The target is the bacterial crossover junction endodeoxyribonuclease RuvC.

Target sequence: MRVIGIDPGTRHLGWGVVERHGSRVIHVAHGVVDVDTDGAFAARLVEIDDALCEVVAKHAPVAGAVETLFFAKDAQSAAKLGHARGVVLLRLSRAGVAVHEYAPALVKRTVVGRGAADKKQVAMVMTAVLGLKEPPRSDAADALAIAMTHLHVANFQAALAASGLPPPPPRRRARHPAGPETPGKGVGGLAAALRRAKG

Starting minibinder sequence: GEEEIEDFLYYVDRGMAEIFKGKPELLERFREKFGQLISIEDLREAVQNAKDLADYIGDPLNGLAVAGFELIFKVLNADPELREYWFSQ

Modelled complex:
């Protein structure tokens, strides 16, 4: 499975491509798109799209990973990232690349072991884990970490799909199927193990 | 509420049973360690995150997978044998 991770910024867009071969993760490529800050904002979005089109064509990832904006602290942060991120989502979707979104804290926990890791810690860990000759720029290191997070989650996501259970409702359970009854619940092994450990 | 926590645990357990289907003794070890390491507050946060991500992404399976994996990864990091098996799949 080959995955592109993308860290969209207003001035710099990080990207990283990794591939899982069995139990091993292999570095394929990474880089940073430096956006011309003197150009019109719409022209900067074109620069991002052109660069992504080239990267995706060259490396042919089957999946893409980005950080979700859902956990952004304020609307200004969300707005500043939203334009570049919108271009990323559109480009990946047009290329037939499935897009996956991850919380920033999950990305850091998965790679560094704690959700509050700083940029230097992420770059150091990516260098060590992927066997890089030199640390990537922080935007590319973050992009590689996002891609790595998808490789870890993808196995569990596939297992949930294969379990033969209907997926949970998108927002709430207000719209039930015709029957009011649900199958037996709360008797599974994790629930029993939790009760034993807390009792 | 508590019903949502039970549903979440049921789905996560079913996903783990699929991954560990070749090693049922490791599945039981995972369940035991999960019960020891994961607090009720961790579960409340994970359930809320799964719901919020499902609404935001428009993909409830992805929301469940992400929120579930956060808890799974805590257990994998605490047990090298479970971690090794996970990455061998």
């Amino acid at each position: 499975m080959r995955v592109i991770g993308i860290d969209p910024g207003t001035r710099h867009l990080g990207w990283g491509v990794v591939e899982r071969h069995g139990s091993r993760v292999i570095h394929v490529a990474h880089g940073v798109v430096d956006v011309d800050t003197d150009g019109a904002f719409a022209a900067r979005l074109v620069e991002i799209d052109d660069a992504l089109c080239e990267v995706v064509a060259k490396h042919a990832p089957v999946a893409g990973a980005v950080e979700t904006l859902f956990f952004a602290k304020d609307a200004q942060s969300a707005a500043k990232l939203g334009h570049a991120r919108g271009v990323v989502l559109l480009r990946l979707s047009r290329a037939g690349v499935a897009v996956h979104e991850y919380a920033p804290a999950l990305v850091k926990r998965t790679v560094v072991g704690r959700g509050a890791a700083d940029k230097k810690q992420v770059a150091m860990v990516m260098t060590a884990v992927l066997g890089l000759k030199e640390p990537p720029r922080s935007d590319a290191a973050d992009a590689l970490a996002i891609a790595m997070t998808h490789l870890h989650v993808a196995n569990f996501q596939a297992a949930l799909a294969a379990s033969g259970l209907p997926p949970p409702p998108p927002r709430r359970r207000a719209r039930h199927p015709a029957g009011p009854e649900t199958p037996g619940k709360g008797v599974g092994g994790l629930a029993a193990a939790l009760r034993r450990a807390k009792g | 509420g508590e019903e949502e926590i039970e549903d979440f645990l049921y789905y996560v357990d079913r996903g783990m049973a699929e991954i560990f289907k070749g090693k049922p003794e490791l599945l039981e070890r995972f369940r035991e360690k999960f019960g020891q390491l994961i607090s009720i507050e961790d579960l409340r946060e994970a359930v809320q995150n799964a719901k919020d991500l499902a609404d935001y992404i428009g993909d409830p399976l992805n929301g469940l997978a992400v929120a579930g994996f956060e808890l799974i990864f805590k257990v994998l990091n605490a047990d090298p044998e479970l971690r090794e098996y996970w990455f061998s799949q």

All structures and changes in binding described here come from computation, not experiment.

## Mutant 1: D52W and I57E

Replacing two binder residues, D52W and I57E, is predicted to be helpful. On binder helix 3, D52 lay against target F70, whereas neither new side chain keeps a steady partner. Elsewhere, binder N77 reaches target G113, and binder E70 loses its salt bridge to target R109. These contacts do not explain the gain, but the mutant becomes the incumbent, the best design so far.

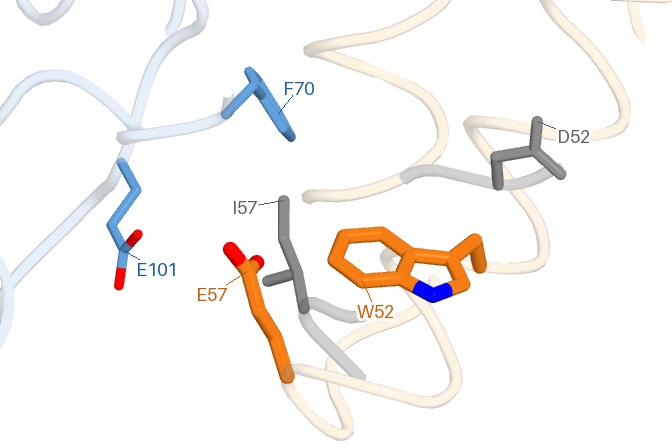
D52W and I57E are shown with target F70 and E101, with old side chains gray, new ones orange and target residues blue. Each close-up shows one of several predicted models, with close polar atoms joined by dashes; the discussion ignores those that don't recur across predictions.

## Mutant 2: E3F and L64D

With E3F and L64D, the design ranks worse than the incumbent. Binder position 3 gives up only glancing contacts. On helix 4, L64 lay against target L160, while the aspartate instead meets target P168 and pairs with R171. The salt bridge may be poor compensation for the lost hydrophobic contact, though E3F could share the blame.

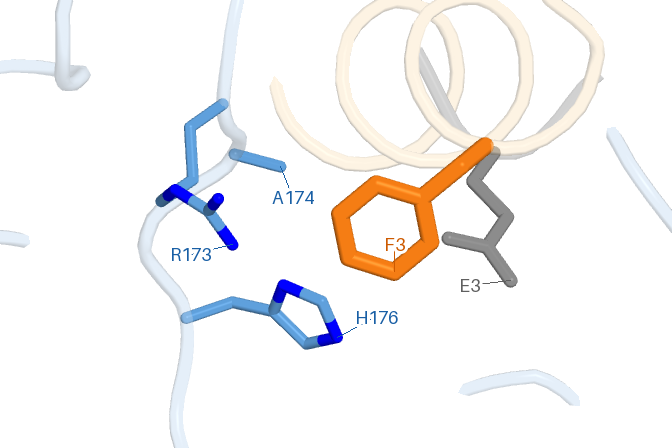
E3F is shown with target R173, A174 and H176.

## Mutant 3: L9V, D13Y and R14Y

The helix 1 replacements L9V, D13Y and R14Y come out behind in the prediction. Binder positions 9 and 13 let go of target G189, L190 and A191, losing a backbone hydrogen bond, and position 14 trades target L165 for S163 and P166. The whole binder shifts, so no single loss can be blamed.

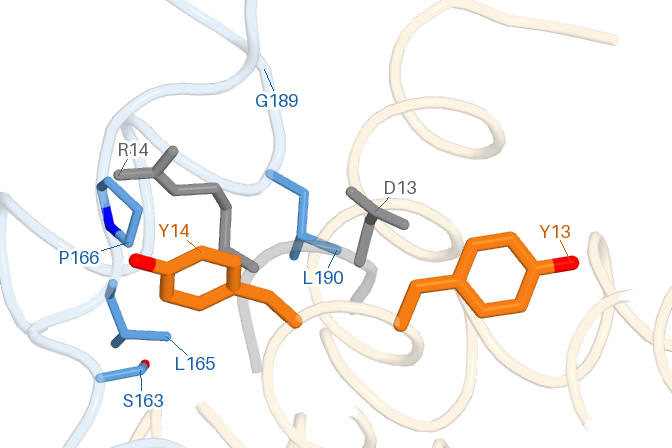
R14Y and D13Y appear with target S163, L165, P166, G189 and L190.

## Mutant 4: Y11R and W86F

Y11R with W86F is predicted to be harmless, and the incumbent stays. Like the tyrosine, binder R11 lies along target L165 and P168, and it adds a hydrogen bond to the target P166 backbone. Binder F86 still meets target F156. Both replacements plausibly retain enough nonpolar surface to do the old job.

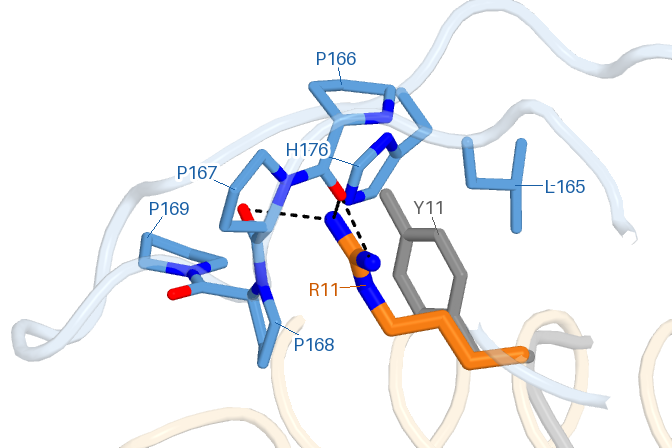
Y11R is drawn with target L165, P166 and P168.

## Mutant 5: E3W and G68Y

The mutant carrying E3W and G68Y ranks far worse. Binder W3 reaches target P169, and Y68 presses against target F156 and L160, where glycine only brushed F156. Meanwhile, binder L61 and L64 both lose target L160. A bulky ring may wedge helix 4 away from its seat, although the effect of E3W cannot be separated.

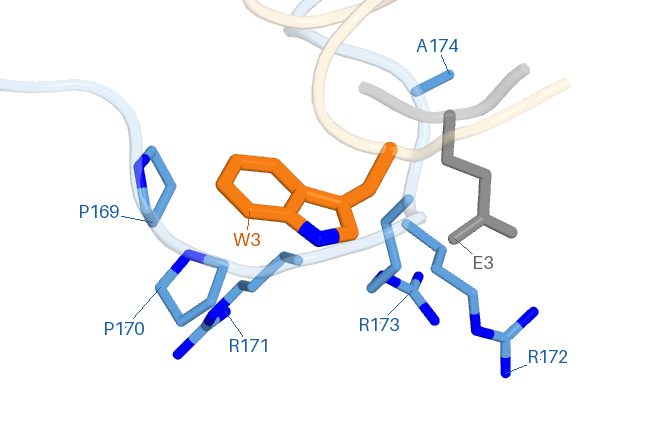
E3W is shown with the target stretch from P169 to A174.

## Mutant 6: N62S and F87Y

N62S and F87Y leave the ranking about level and are not kept. Serine, like asparagine, only grazes the target from binder position 62. Binder Y87 preserves the ring contact with target H152 and adds a hydrogen bond to the target T110 backbone, which may merely repay the cost of taking its hydroxyl out of water.

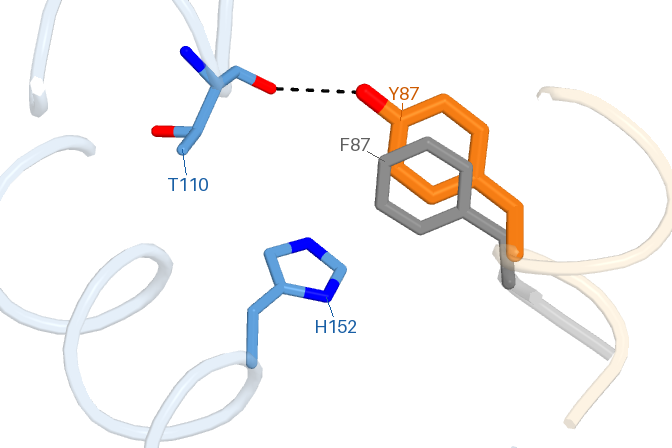
F87Y appears with target T110 and H152.

## Mutant 7: Y10R, Y11F and E32S

Together, Y10R, Y11F and E32S are predicted to be harmful. Binder positions 10 and 11 both lose target L165, and F11 settles against target L160 and P167, while position 32 remains peripheral. Binder L61 also loses target Q157 and L160, suggesting that the rearrangement disturbs helix 4.

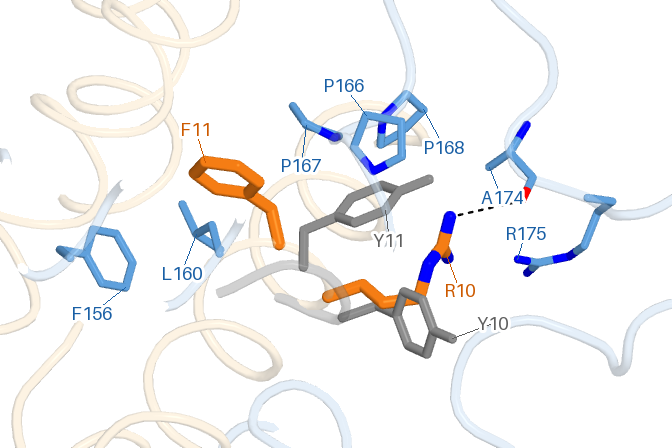
Y11F and Y10R are drawn with target residues including L160, P167 and P168.

## Mutant 8: M16V, W52D and N62H

The combination of M16V, W52D and N62H comes out ahead in the prediction. Where asparagine made only light contact, binder H62 nestles against target H100, Y102 and Q157 and hydrogen bonds to Y102. A polar ring suits these aromatic and polar neighbors, making it a plausible contributor, though it is not tested alone. Binder V16 largely withdraws from target F156, and position 52 returns to aspartate without a steady partner. All three replacements enter the new incumbent.

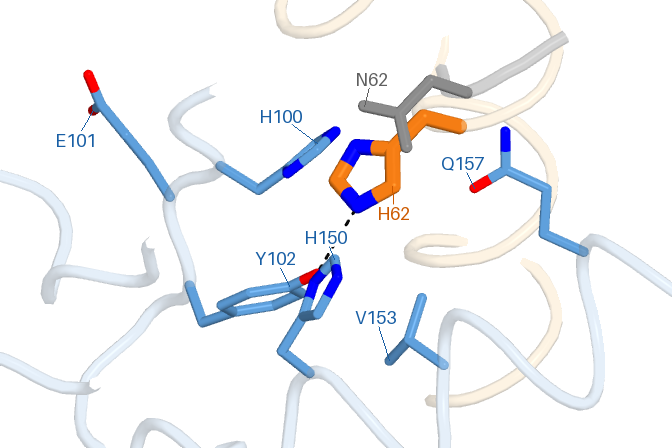
N62H is shown with target H100, Y102 and Q157.

## Mutant 9: D13M and H62N

Introducing D13M and H62N makes the design rank worse. Binder N62 hydrogen bonds to target H100 but lacks the histidine's broader fit. Binder M13 loses the aspartate's bond to the target L190 backbone and meets target L194 and A197 as the binder repositions. The result fits a useful role for histidine without isolating it.

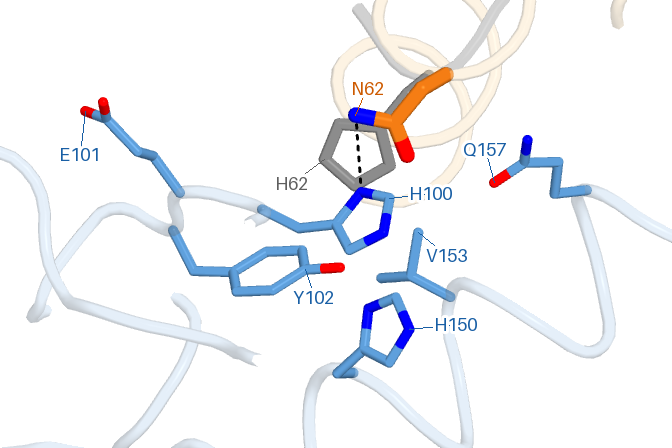
H62N appears with target H100, Y102 and Q157.

## Mutant 10: I19V and F73V

I19V and F73V are predicted to be helpful as a pair. Binder position 19 loosens its contact with target A159, and position 73 keeps target R109 but releases T110. Nearby, binder F69 gains target F156 and binder N77 bonds to the target R109 backbone, so smaller side chains may let their neighbors settle closer. Binder D7 also forms a salt bridge with target R175. This mutant becomes the incumbent.

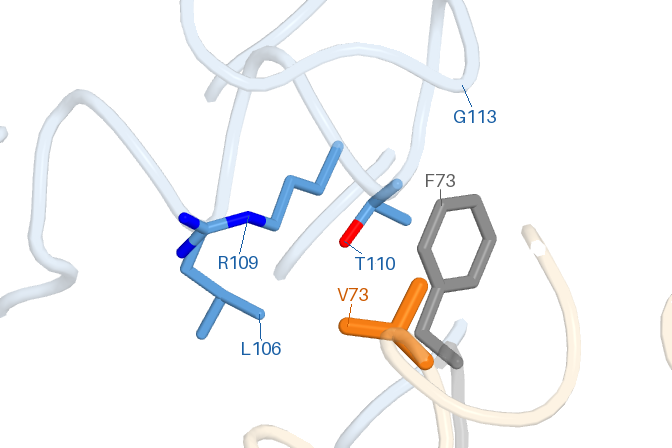
F73V is drawn with target L106, R109, T110 and G113.

## Mutant 11: E18H and F30Y

The prediction is essentially unchanged by E18H and F30Y, so neither is retained. Binder H18 covers target A159 and A162 as glutamate did, suggesting that these alanines have little preference about charge. Binder position 30 loses target L190 with no evident net cost.

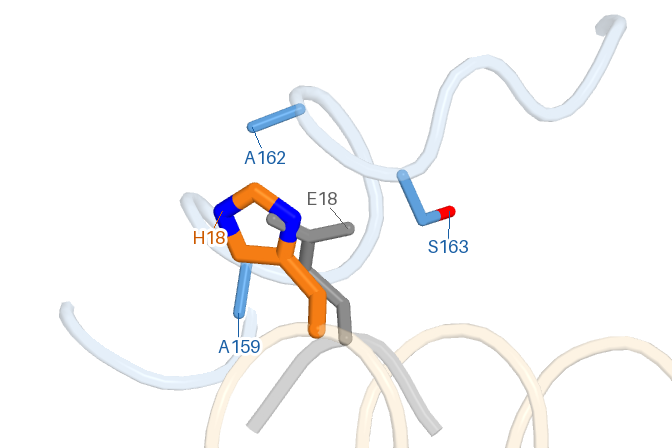
E18H is shown with target A159, A162 and S163.

## Mutant 12: L9F and E70K

L9F with E70K ranks alongside the incumbent and does not displace it. Binder F9 keeps target A191 and extends to L194. Binder K70 rests against target L106 just as glutamate did, so this contact probably uses the side chain's carbon stem more than its charged tip.

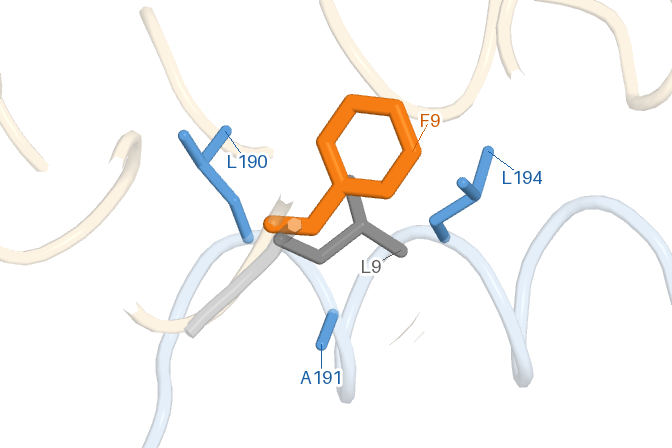
L9F appears with target L190, A191 and L194.

## Mutant 13: R14S, E18I and R83W

R14S, E18I and R83W are predicted to be harmless but bring no gain, and are set aside. Both binder arginines give up hydrogen bonds to the target backbone, R14 at S163 and R83 at R109, T110 and V111. Binder I18 adds target S163 to the existing alanine contacts. Either those bonds are worth little or the new packing offsets their loss.

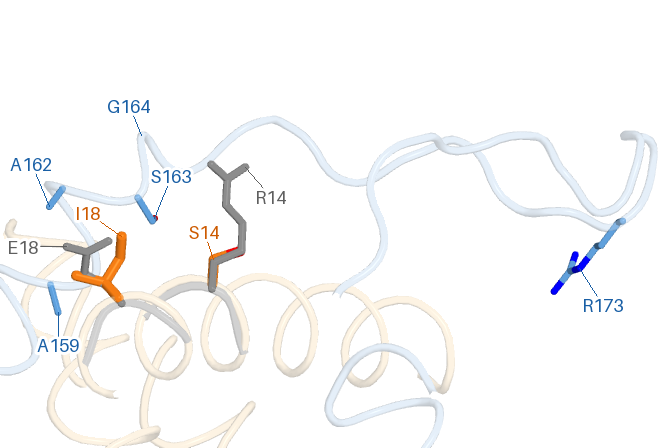
E18I and R14S are drawn with target A159, A162 and S163.

## Mutant 14: I40V and F87Y

Pairing I40V with F87Y gives about the same ranking, and the incumbent stands. The shorter binder V40 keeps target K198 but no longer reaches L194. Binder Y87 again bonds to the target T110 backbone, and again no net benefit is predicted.

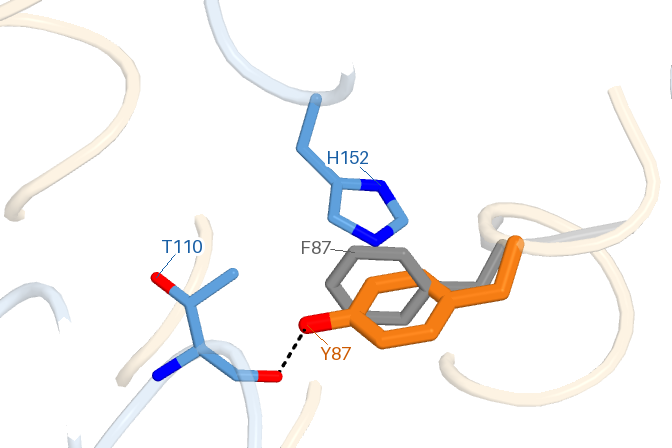
F87Y is shown with target T110 and H152.

## Mutant 15: D13E, F34H and I40N

D13E, F34H and I40N come out roughly even with the incumbent in the prediction and are not adopted. These binder positions lose their hold on target G189, L190, L194 and K198. The binder moves, and its E3 and E6 engage target R171, which may compensate.

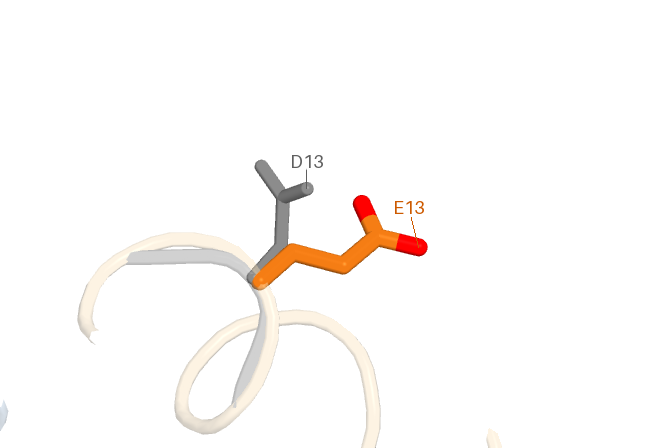
D13E is shown with the old binder laid onto the new pose and no target residue near enough to draw.

## Mutant 16: Y10Q and F34E

Y10Q and F34E are predicted to be neutral, leaving the incumbent in place. Binder position 10 has no steady partner before or after, and E34 touches target L190 as phenylalanine did. The binder shifts, its L9 moving from target A191 to L194, which suggests that this region accepts several arrangements.

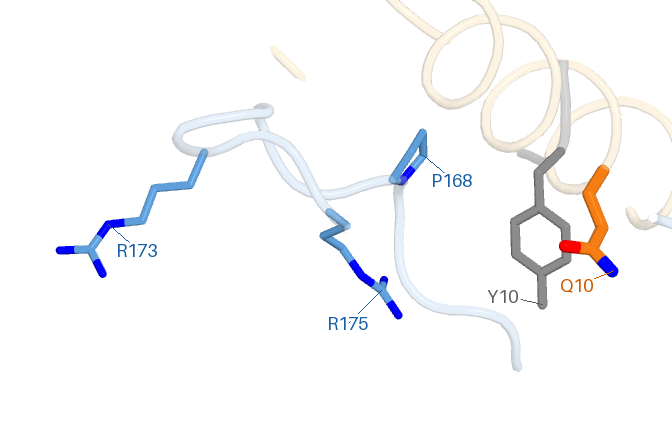
Y10Q appears with target P168, R173 and R175.

## What the target asks of a binder

The best design is mutant 10, which ranks far better than the start and has a confidently predicted interface. It carries M16V, I19V, I57E, N62H and F73V.

Final sequence: GEEEIEDFLYYVDRGVAEVFKGKPELLERFREKFGQLISIEDLREAVQNAKDLADYEGDPLHGLAVAGFELIVKVLNADPELREYWFSQ

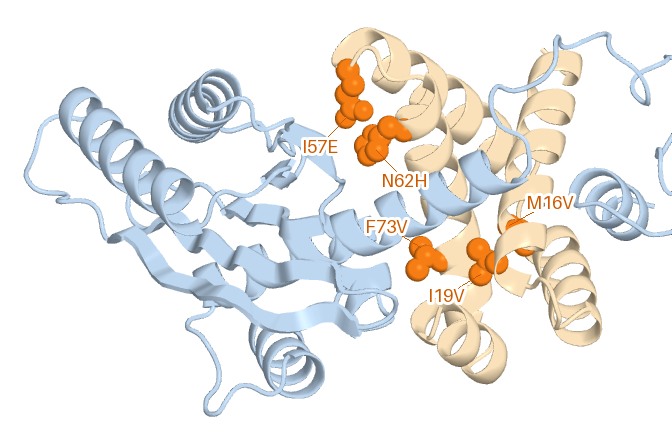
The final complex shows the target in pale blue, the binder in pale orange and side chains that differ from the start as orange spheres.

The predictions favor an interface built around binder helix 4. Its hydrophobic L61 and L64 cover target L160, and its aromatic F69 sits among target L106, T110, H152, V153 and F156. The best design also has a hydrogen-bonding ring at binder position 62, facing target H100 and Y102, and compact valines at binder positions 19 and 73. Aromatic rings at binder positions 86 and 87 meet target F156 and H152 and tolerate conservative replacement. Because the replacements come in groups, each individual preference is an inference.

The predictions disfavor combinations that put bulk at binder position 68, charge at 64 or an aromatic ring at 3, or that replace both tyrosines at 10 and 11. All of these pull binder L61 away from target Q157. Around target L190 the binder has more latitude, although mutants with tyrosine or methionine at binder position 13 fall behind while one with glutamate holds level. Overall, the predictions favor preserving the close fit of helix 4 over simply adding hydrogen bonds or salt bridges.